# Shaping a nanobody against a Sphaerisporangium DUF5753 protein

The target is a DUF5753 domain-containing protein from Sphaerisporangium: MSRLEKGLRTPQPDQAEILDQVFGLSDKEYFVGLYRRILSNPGGPIWWMDWLEEIEPRATVLRSWDPLLVPGLLQTEGYARYLLSREPRIGPEEVEERTRARLRRRSVLERGDPPLVLALFDEGVLRRRIGTDQEMREQLAFLLEAAERPNVTVQVVNPECVSGLLGTFMIAELPDREPDVVYADSPAQGLVSADPNVVYDVWIRYESIRAWAYPENVSLKMIKDVMDQWT

The starting binder is a nanobody (VHH): QVQLVESGGGLVQPGGSLRLSCAASGFTFSEASFSWVRQAPGEGFEWVSSIFSNGMKLDGDSAKGRFTTSRDDAKNTLYLQMSNLQPEDTGVYYCATDRANRESGAIYSWGQGTQVTVSS

The site centers on a target helix that offers hydrophobic Tyr200, Trp203 and Ile204, followed by charged Glu207 and Arg210. The binder's Trp47, Phe52 and Leu58 rest against the hydrophobic stretch, while its Ser35 and Ser50 hydrogen-bond to Glu207. From CDR3, the third binding loop, Asp98 forms salt bridges with the target's Arg63 and Arg210.

Every structure here is predicted, and every verdict on binding is computed from those models rather than measured. Each round alters the incumbent, the best binder so far. Numbering runs sequentially along each chain, without an antibody scheme.

## 1. What comes of glutamine in place of Ser35 and isoleucine in place of Leu58?

The pair is disfavored by the calculation. In the incumbent, Ser35 bonds to target Glu207, and Leu58 touches target Tyr200, Trp203 and Ile204. The variant cannot be placed reliably. Glutamine's length or isoleucine's branching near the backbone may spoil the fit, but the two effects cannot be separated.

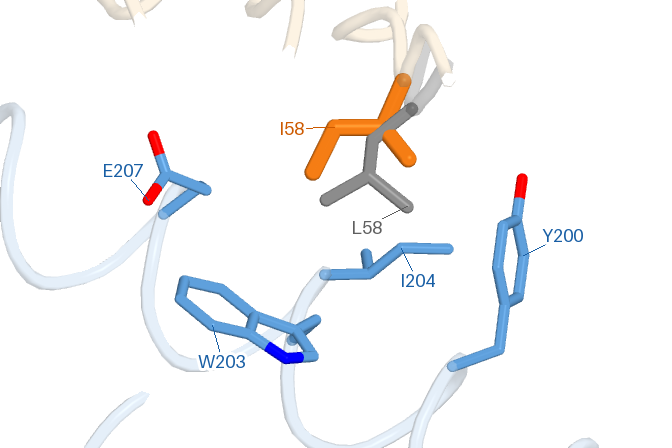
Isoleucine (orange) in place of Leu58 (gray), with target Tyr200, Trp203, Ile204 and Glu207 (blue). Only one of the repeated predictions is pictured each time, with dashes for its possible hydrogen bonds; the description keeps to bonds found in a majority of the models.

## 2. How about asparagine in place of Ser35 and glutamate in place of Ala106?

This design comes out far behind in the prediction. It gives up the serine that bonds to target Glu207 and puts an acid where alanine grazes target Glu216. Repulsion between the acids is plausible, though no dependable model of the complex shows it.

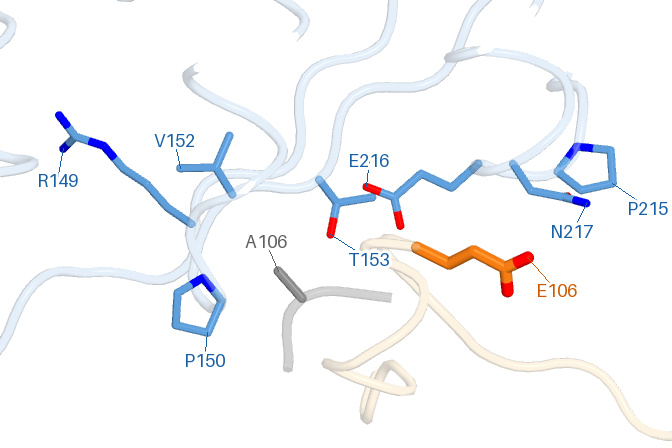
Glutamate in place of Ala106, overlaid on the incumbent's pose near target Pro215, Glu216 and Asn217.

## 3. What does lysine in place of Tyr108 do?

It is predicted to be harmful. The tyrosine in CDR3 lies against target Gln155 and Arg210, whereas the lysine variant has no clear binding position. Lysine's slender chain may be a poor substitute for a flat surface here.

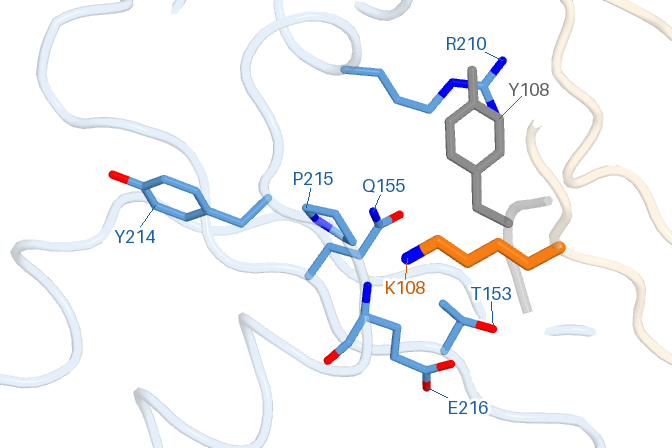
Lysine in place of Tyr108, overlaid on the incumbent's pose near target Gln155 and Arg210.

## 4. What changes with threonine in place of Ser50?

The replacement is predicted to be harmless but no gain, so serine stays. Threonine rests against target Glu207 without serine's hydrogen bond, and binder Tyr108 loses touch with target Gln155. That particular hydrogen bond appears dispensable, at least when a small side chain keeps the contact.

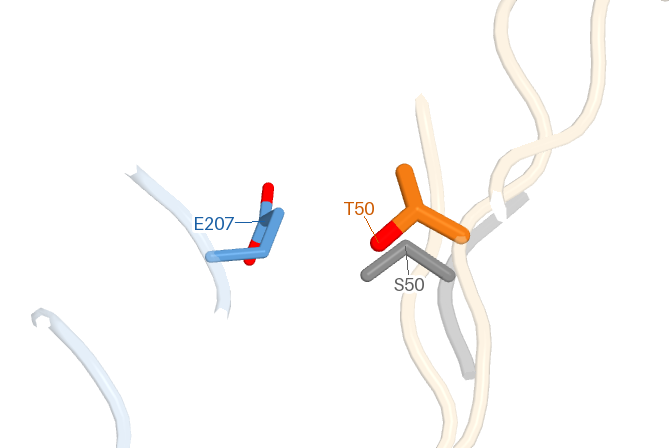
Threonine in place of Ser50, beside target Glu207.

## 5. What about isoleucine in place of Ser35 and phenylalanine in place of Leu58?

The calculation strongly disfavors them. Isoleucine has no hydroxyl to offer target Glu207, and phenylalanine may be too bulky for leucine's spot on the helix. Both explanations are inferences, since the variant's placement is uncertain.

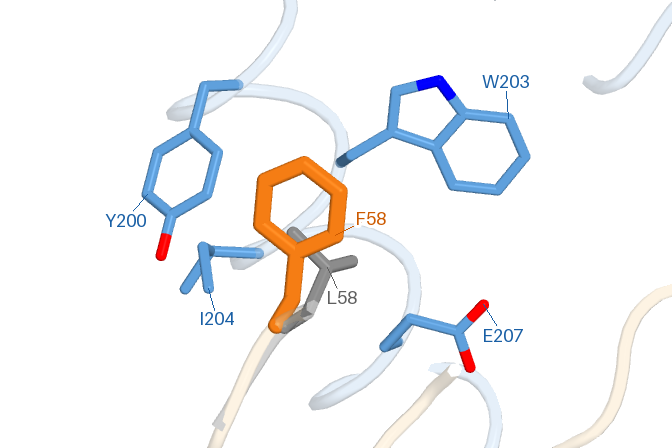
Phenylalanine in place of Leu58, overlaid on the incumbent's pose near target Tyr200, Trp203 and Ile204.

## 6. How do glycine in place of Ser50 and tryptophan in place of Tyr108 fare?

They fall far behind in the prediction, with no trustworthy arrangement of the complex. Glycine removes a side chain that meets target Glu207, while tryptophan needs more room than tyrosine beside target Gln155 and Arg210. Either could be responsible.

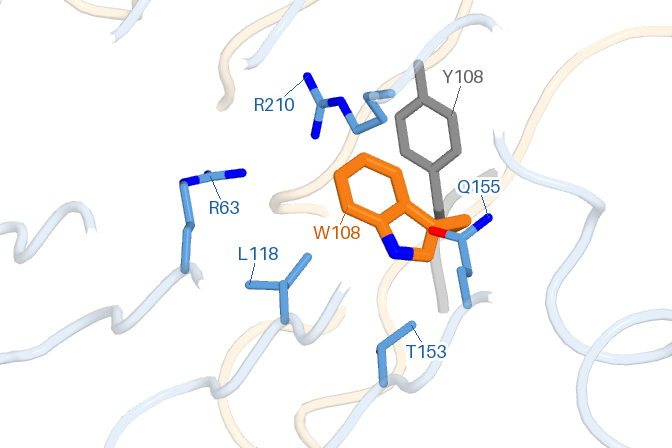
Tryptophan in place of Tyr108, overlaid on the incumbent's pose near target Gln155 and Arg210.

## 7. What comes of leucine in place of Phe52 and arginine in place of Ser53?

The pair comes out ahead in the prediction and joins the incumbent. Leucine keeps phenylalanine's contact with target Trp203. Where serine has no consistent partner, arginine reaches from CDR2 to form salt bridges with target Glu173 and Asp180 and a hydrogen bond to the backbone of target Leu174.

The binder also shifts: its Met56 meets target Tyr200, its Ser50 loses the bond to Glu207, and its Tyr108 leaves Gln155. Pairing a positive charge with an acidic patch is an appealing explanation, but neither replacement is tested alone.

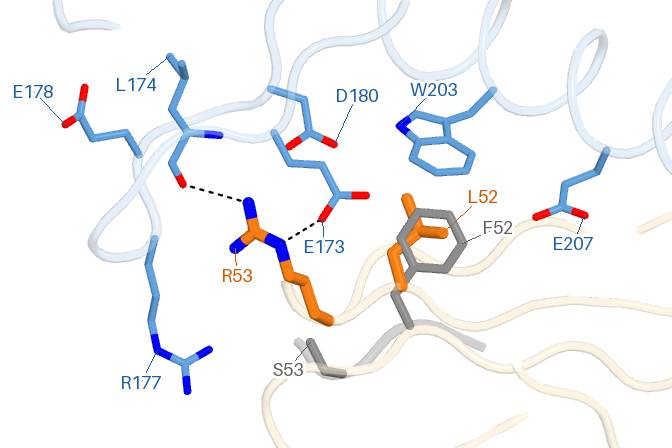
Leucine in place of Phe52 and arginine in place of Ser53, with target Glu173, Leu174, Asp180 and Trp203.

## 8. What happens with aspartate in place of Ser50 and alanine in place of Leu52?

Together they are predicted to be very harmful. Aspartate brings a negative charge where serine touches target Glu207, and alanine probably falls short of leucine's partner, target Trp203. The model is too uncertain to confirm either idea.

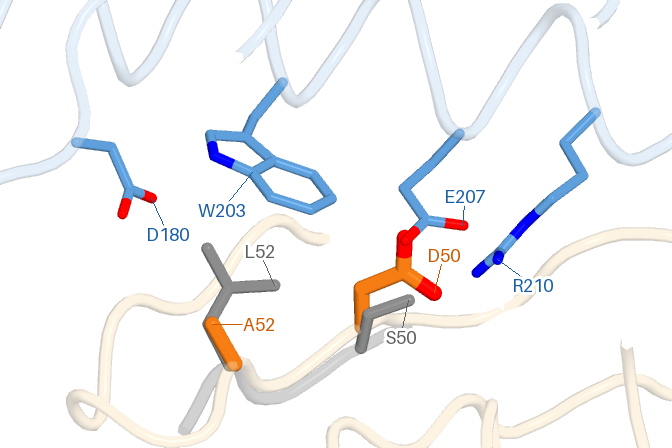
Aspartate in place of Ser50 and alanine in place of Leu52, overlaid on the incumbent's pose near target Trp203 and Glu207.

## 9. What does arginine in place of Tyr108 do?

The calculation favors it, and it is carried forward. By now the tyrosine only brushes target Arg210; arginine lies against that residue despite their shared charge. Elsewhere, binder Ser50 regains its hydrogen bond to target Glu207, while binder Met56 and Ile107 pick up target Pro196 and Asn151, respectively.

The flat ends of two arginines can stack, which might distinguish arginine from lysine, although lysine was tried on an earlier incumbent. The gain could also come from the other contacts.

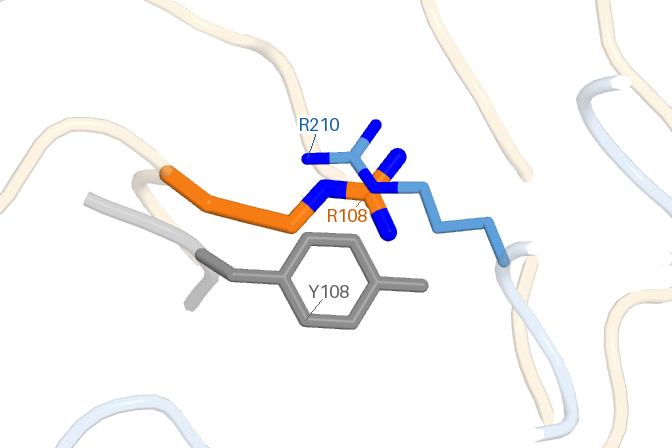
Arginine in place of Tyr108, beside target Arg210.

## 10. How about glycine in place of Ala100 and glutamate in place of Arg108?

This combination is heavily disfavored by the calculation. Glutamate might be expected to attract target Arg210, yet it finds no lasting partner, and glycine loses alanine's faint contact with target Leu116 and Pro150. The binder moves, and target Arg210 gains a hydrogen bond from binder Ser35 but loses its salt bridge with binder Asp98. A looser or rearranged CDR3 may be the cause.

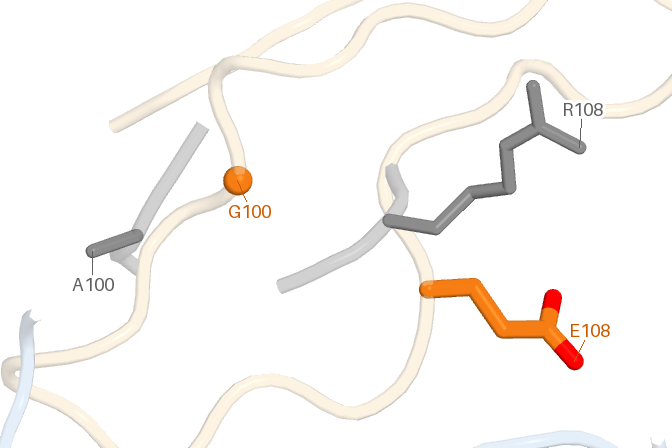
Glycine in place of Ala100 and glutamate in place of Arg108, with the old binder overlaid on the new pose.

## 11. What changes with tryptophan in place of Asp98?

The prediction puts it far behind. Aspartate bridges target Arg63 and Arg210 and touches target Leu118. A large neutral ring cannot form those salt bridges, which probably explains why no convincing complex emerges.

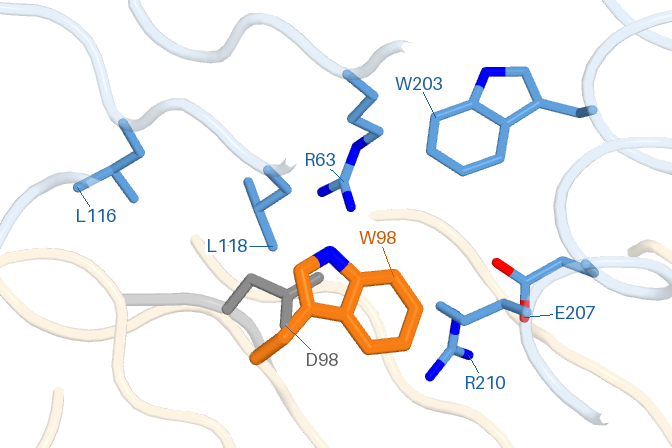
Tryptophan in place of Asp98, with target Arg63, Leu118 and Arg210.

## 12. How does aspartate in place of Leu58 fare?

It is predicted to do substantial harm. Leucine nestles among target Tyr200, Trp203 and Ile204, and with aspartate the binder's position becomes unclear. Burying a charge in that patch would likely mean shedding water for little return.

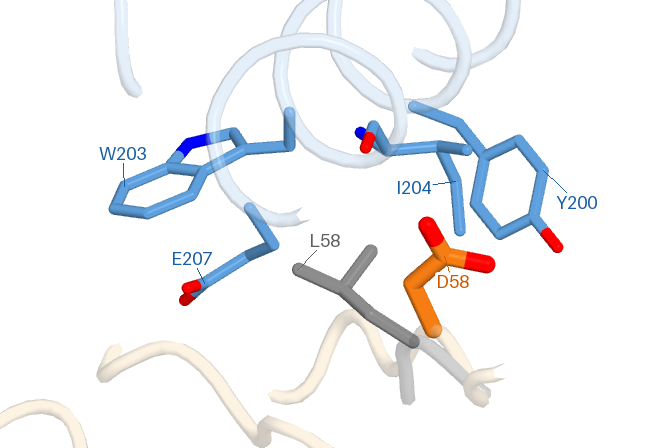
Aspartate in place of Leu58, overlaid on the incumbent's pose near target Tyr200, Trp203 and Ile204.

## 13. What about phenylalanine in place of Asp98?

Phenylalanine is strongly disfavored by the calculation, which leaves the binding geometry unresolved. Like tryptophan, it removes the acid that pairs with target Arg63 and Arg210. Aromatic bulk seems unable to compensate, even with target leucines nearby.

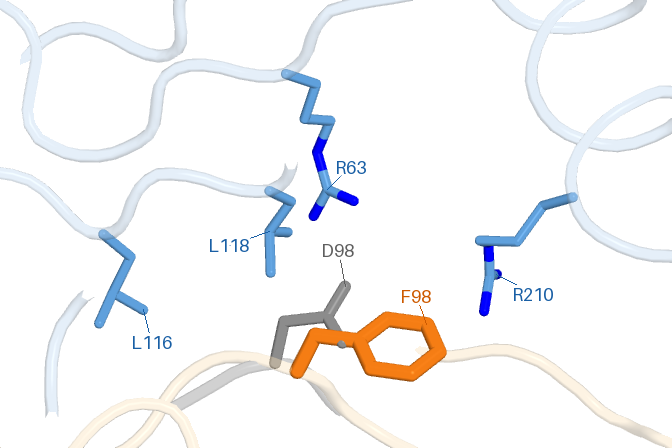
Phenylalanine in place of Asp98, with target Arg63, Leu116, Leu118 and Arg210.

## 14. What happens with tryptophan in place of Leu52?

The variant lands far behind in the prediction and has no reliable placement. Both leucine and the original phenylalanine fit against target Trp203, so the double ring may exceed the space available.

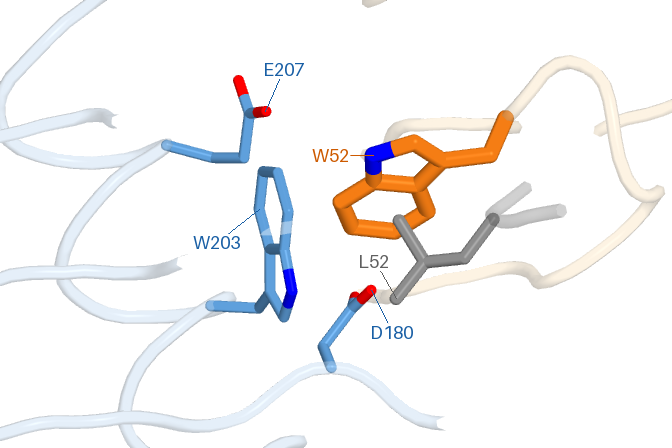
Tryptophan in place of Leu52, with target Asp180, Trp203 and Glu207.

## 15. What comes of threonine in place of Ser30 and glutamate in place of Leu52?

The two are predicted to be very harmful. Threonine turns a glancing contact with target Arg177 into a backbone hydrogen bond. Glutamate keeps leucine's contact with target Trp203 and adds a hydrogen bond to it, but sits near the target's acidic Glu173 and Asp180. Binder Ser50 also loses its bond to target Glu207. Repulsion plausibly outweighs the new bonds, though threonine's share is unknown.

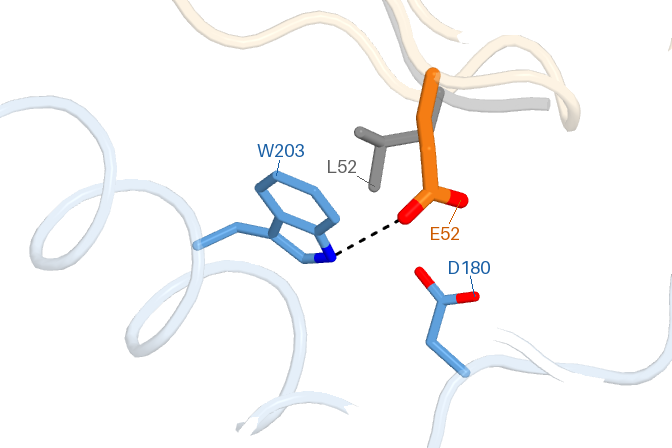
Glutamate in place of Leu52, with target Asp180 and Trp203.

## 16. How do glutamate in place of Asp98 and leucine in place of Ala100 fare?

They are favored by the calculation, and both are kept. Glutamate preserves the salt bridges to target Arg63 and Arg210, though not aspartate's contact with target Leu118. Leucine settles against target Leu116, which alanine only skims.

As the binder shifts, its Trp47 and Ala106 gain target Ser208 and Leu118, respectively. Its Arg53 lets go of target Leu174 and Asp180, and its Met56 leaves Pro196. The longer acid, the added hydrophobic contact or both could account for the result.

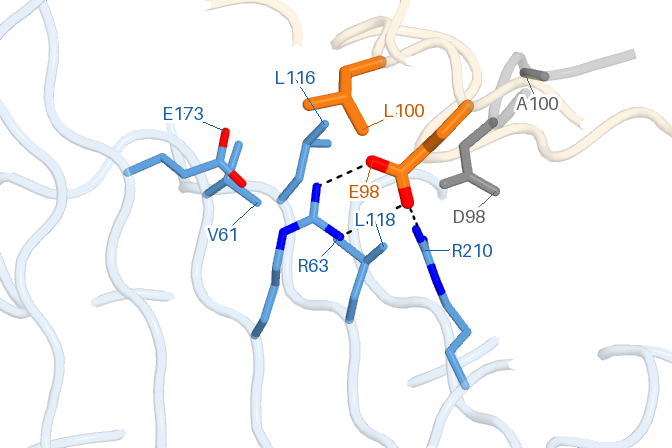
Glutamate in place of Asp98 and leucine in place of Ala100, with the old binder overlaid on the new pose near target Arg63, Leu116 and Arg210.

## What does this target want from a binder?

The best design carries Leu52, Arg53, Glu98, Leu100 and Arg108. It has a confidently modelled interface and comes out far ahead of the start in the prediction.

Its sequence is: QVQLVESGGGLVQPGGSLRLSCAASGFTFSEASFSWVRQAPGEGFEWVSSILRNGMKLDGDSAKGRFTTSRDDAKNTLYLQMSNLQPEDTGVYYCATERLNRESGAIRSWGQGTQVTVSS

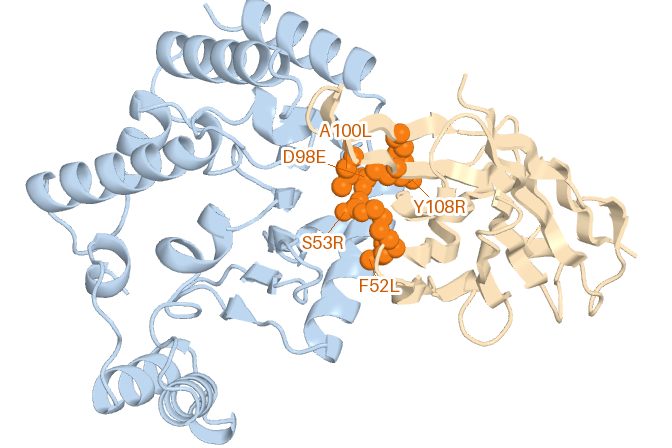
The final complex, with the target pale blue, the binder pale orange and side chains that differ from the start as orange spheres.

The predictions favor hydrophobic cover for the target's Tyr200, Trp203 and Ile204, supplied by binder Trp47, Leu52, Met56 and Leu58. Around that patch, they favor complementary charges: an acid at binder position 98 for target Arg63 and Arg210, and arginine at 53 for target Glu173. Leucine at binder position 100 adds contact with target Leu116, though it and Arg53 are each supported only as half of a pair.

Near target Glu207, the favored designs keep small hydroxyl side chains: serine at binder position 35 and serine at 50, where threonine is tolerated. At binder position 108, arginine is preferred even beside target Arg210, so charge alone is an incomplete guide.

In the binder, the calculations argue against aromatic rings at 98, tryptophan at 52, aspartate at 58 and lysine at 108. Acids at 50, 52, 106 and 108, and all the tested replacements of Ser35, also appear only in disfavored designs, but always alongside a second change that may share the blame.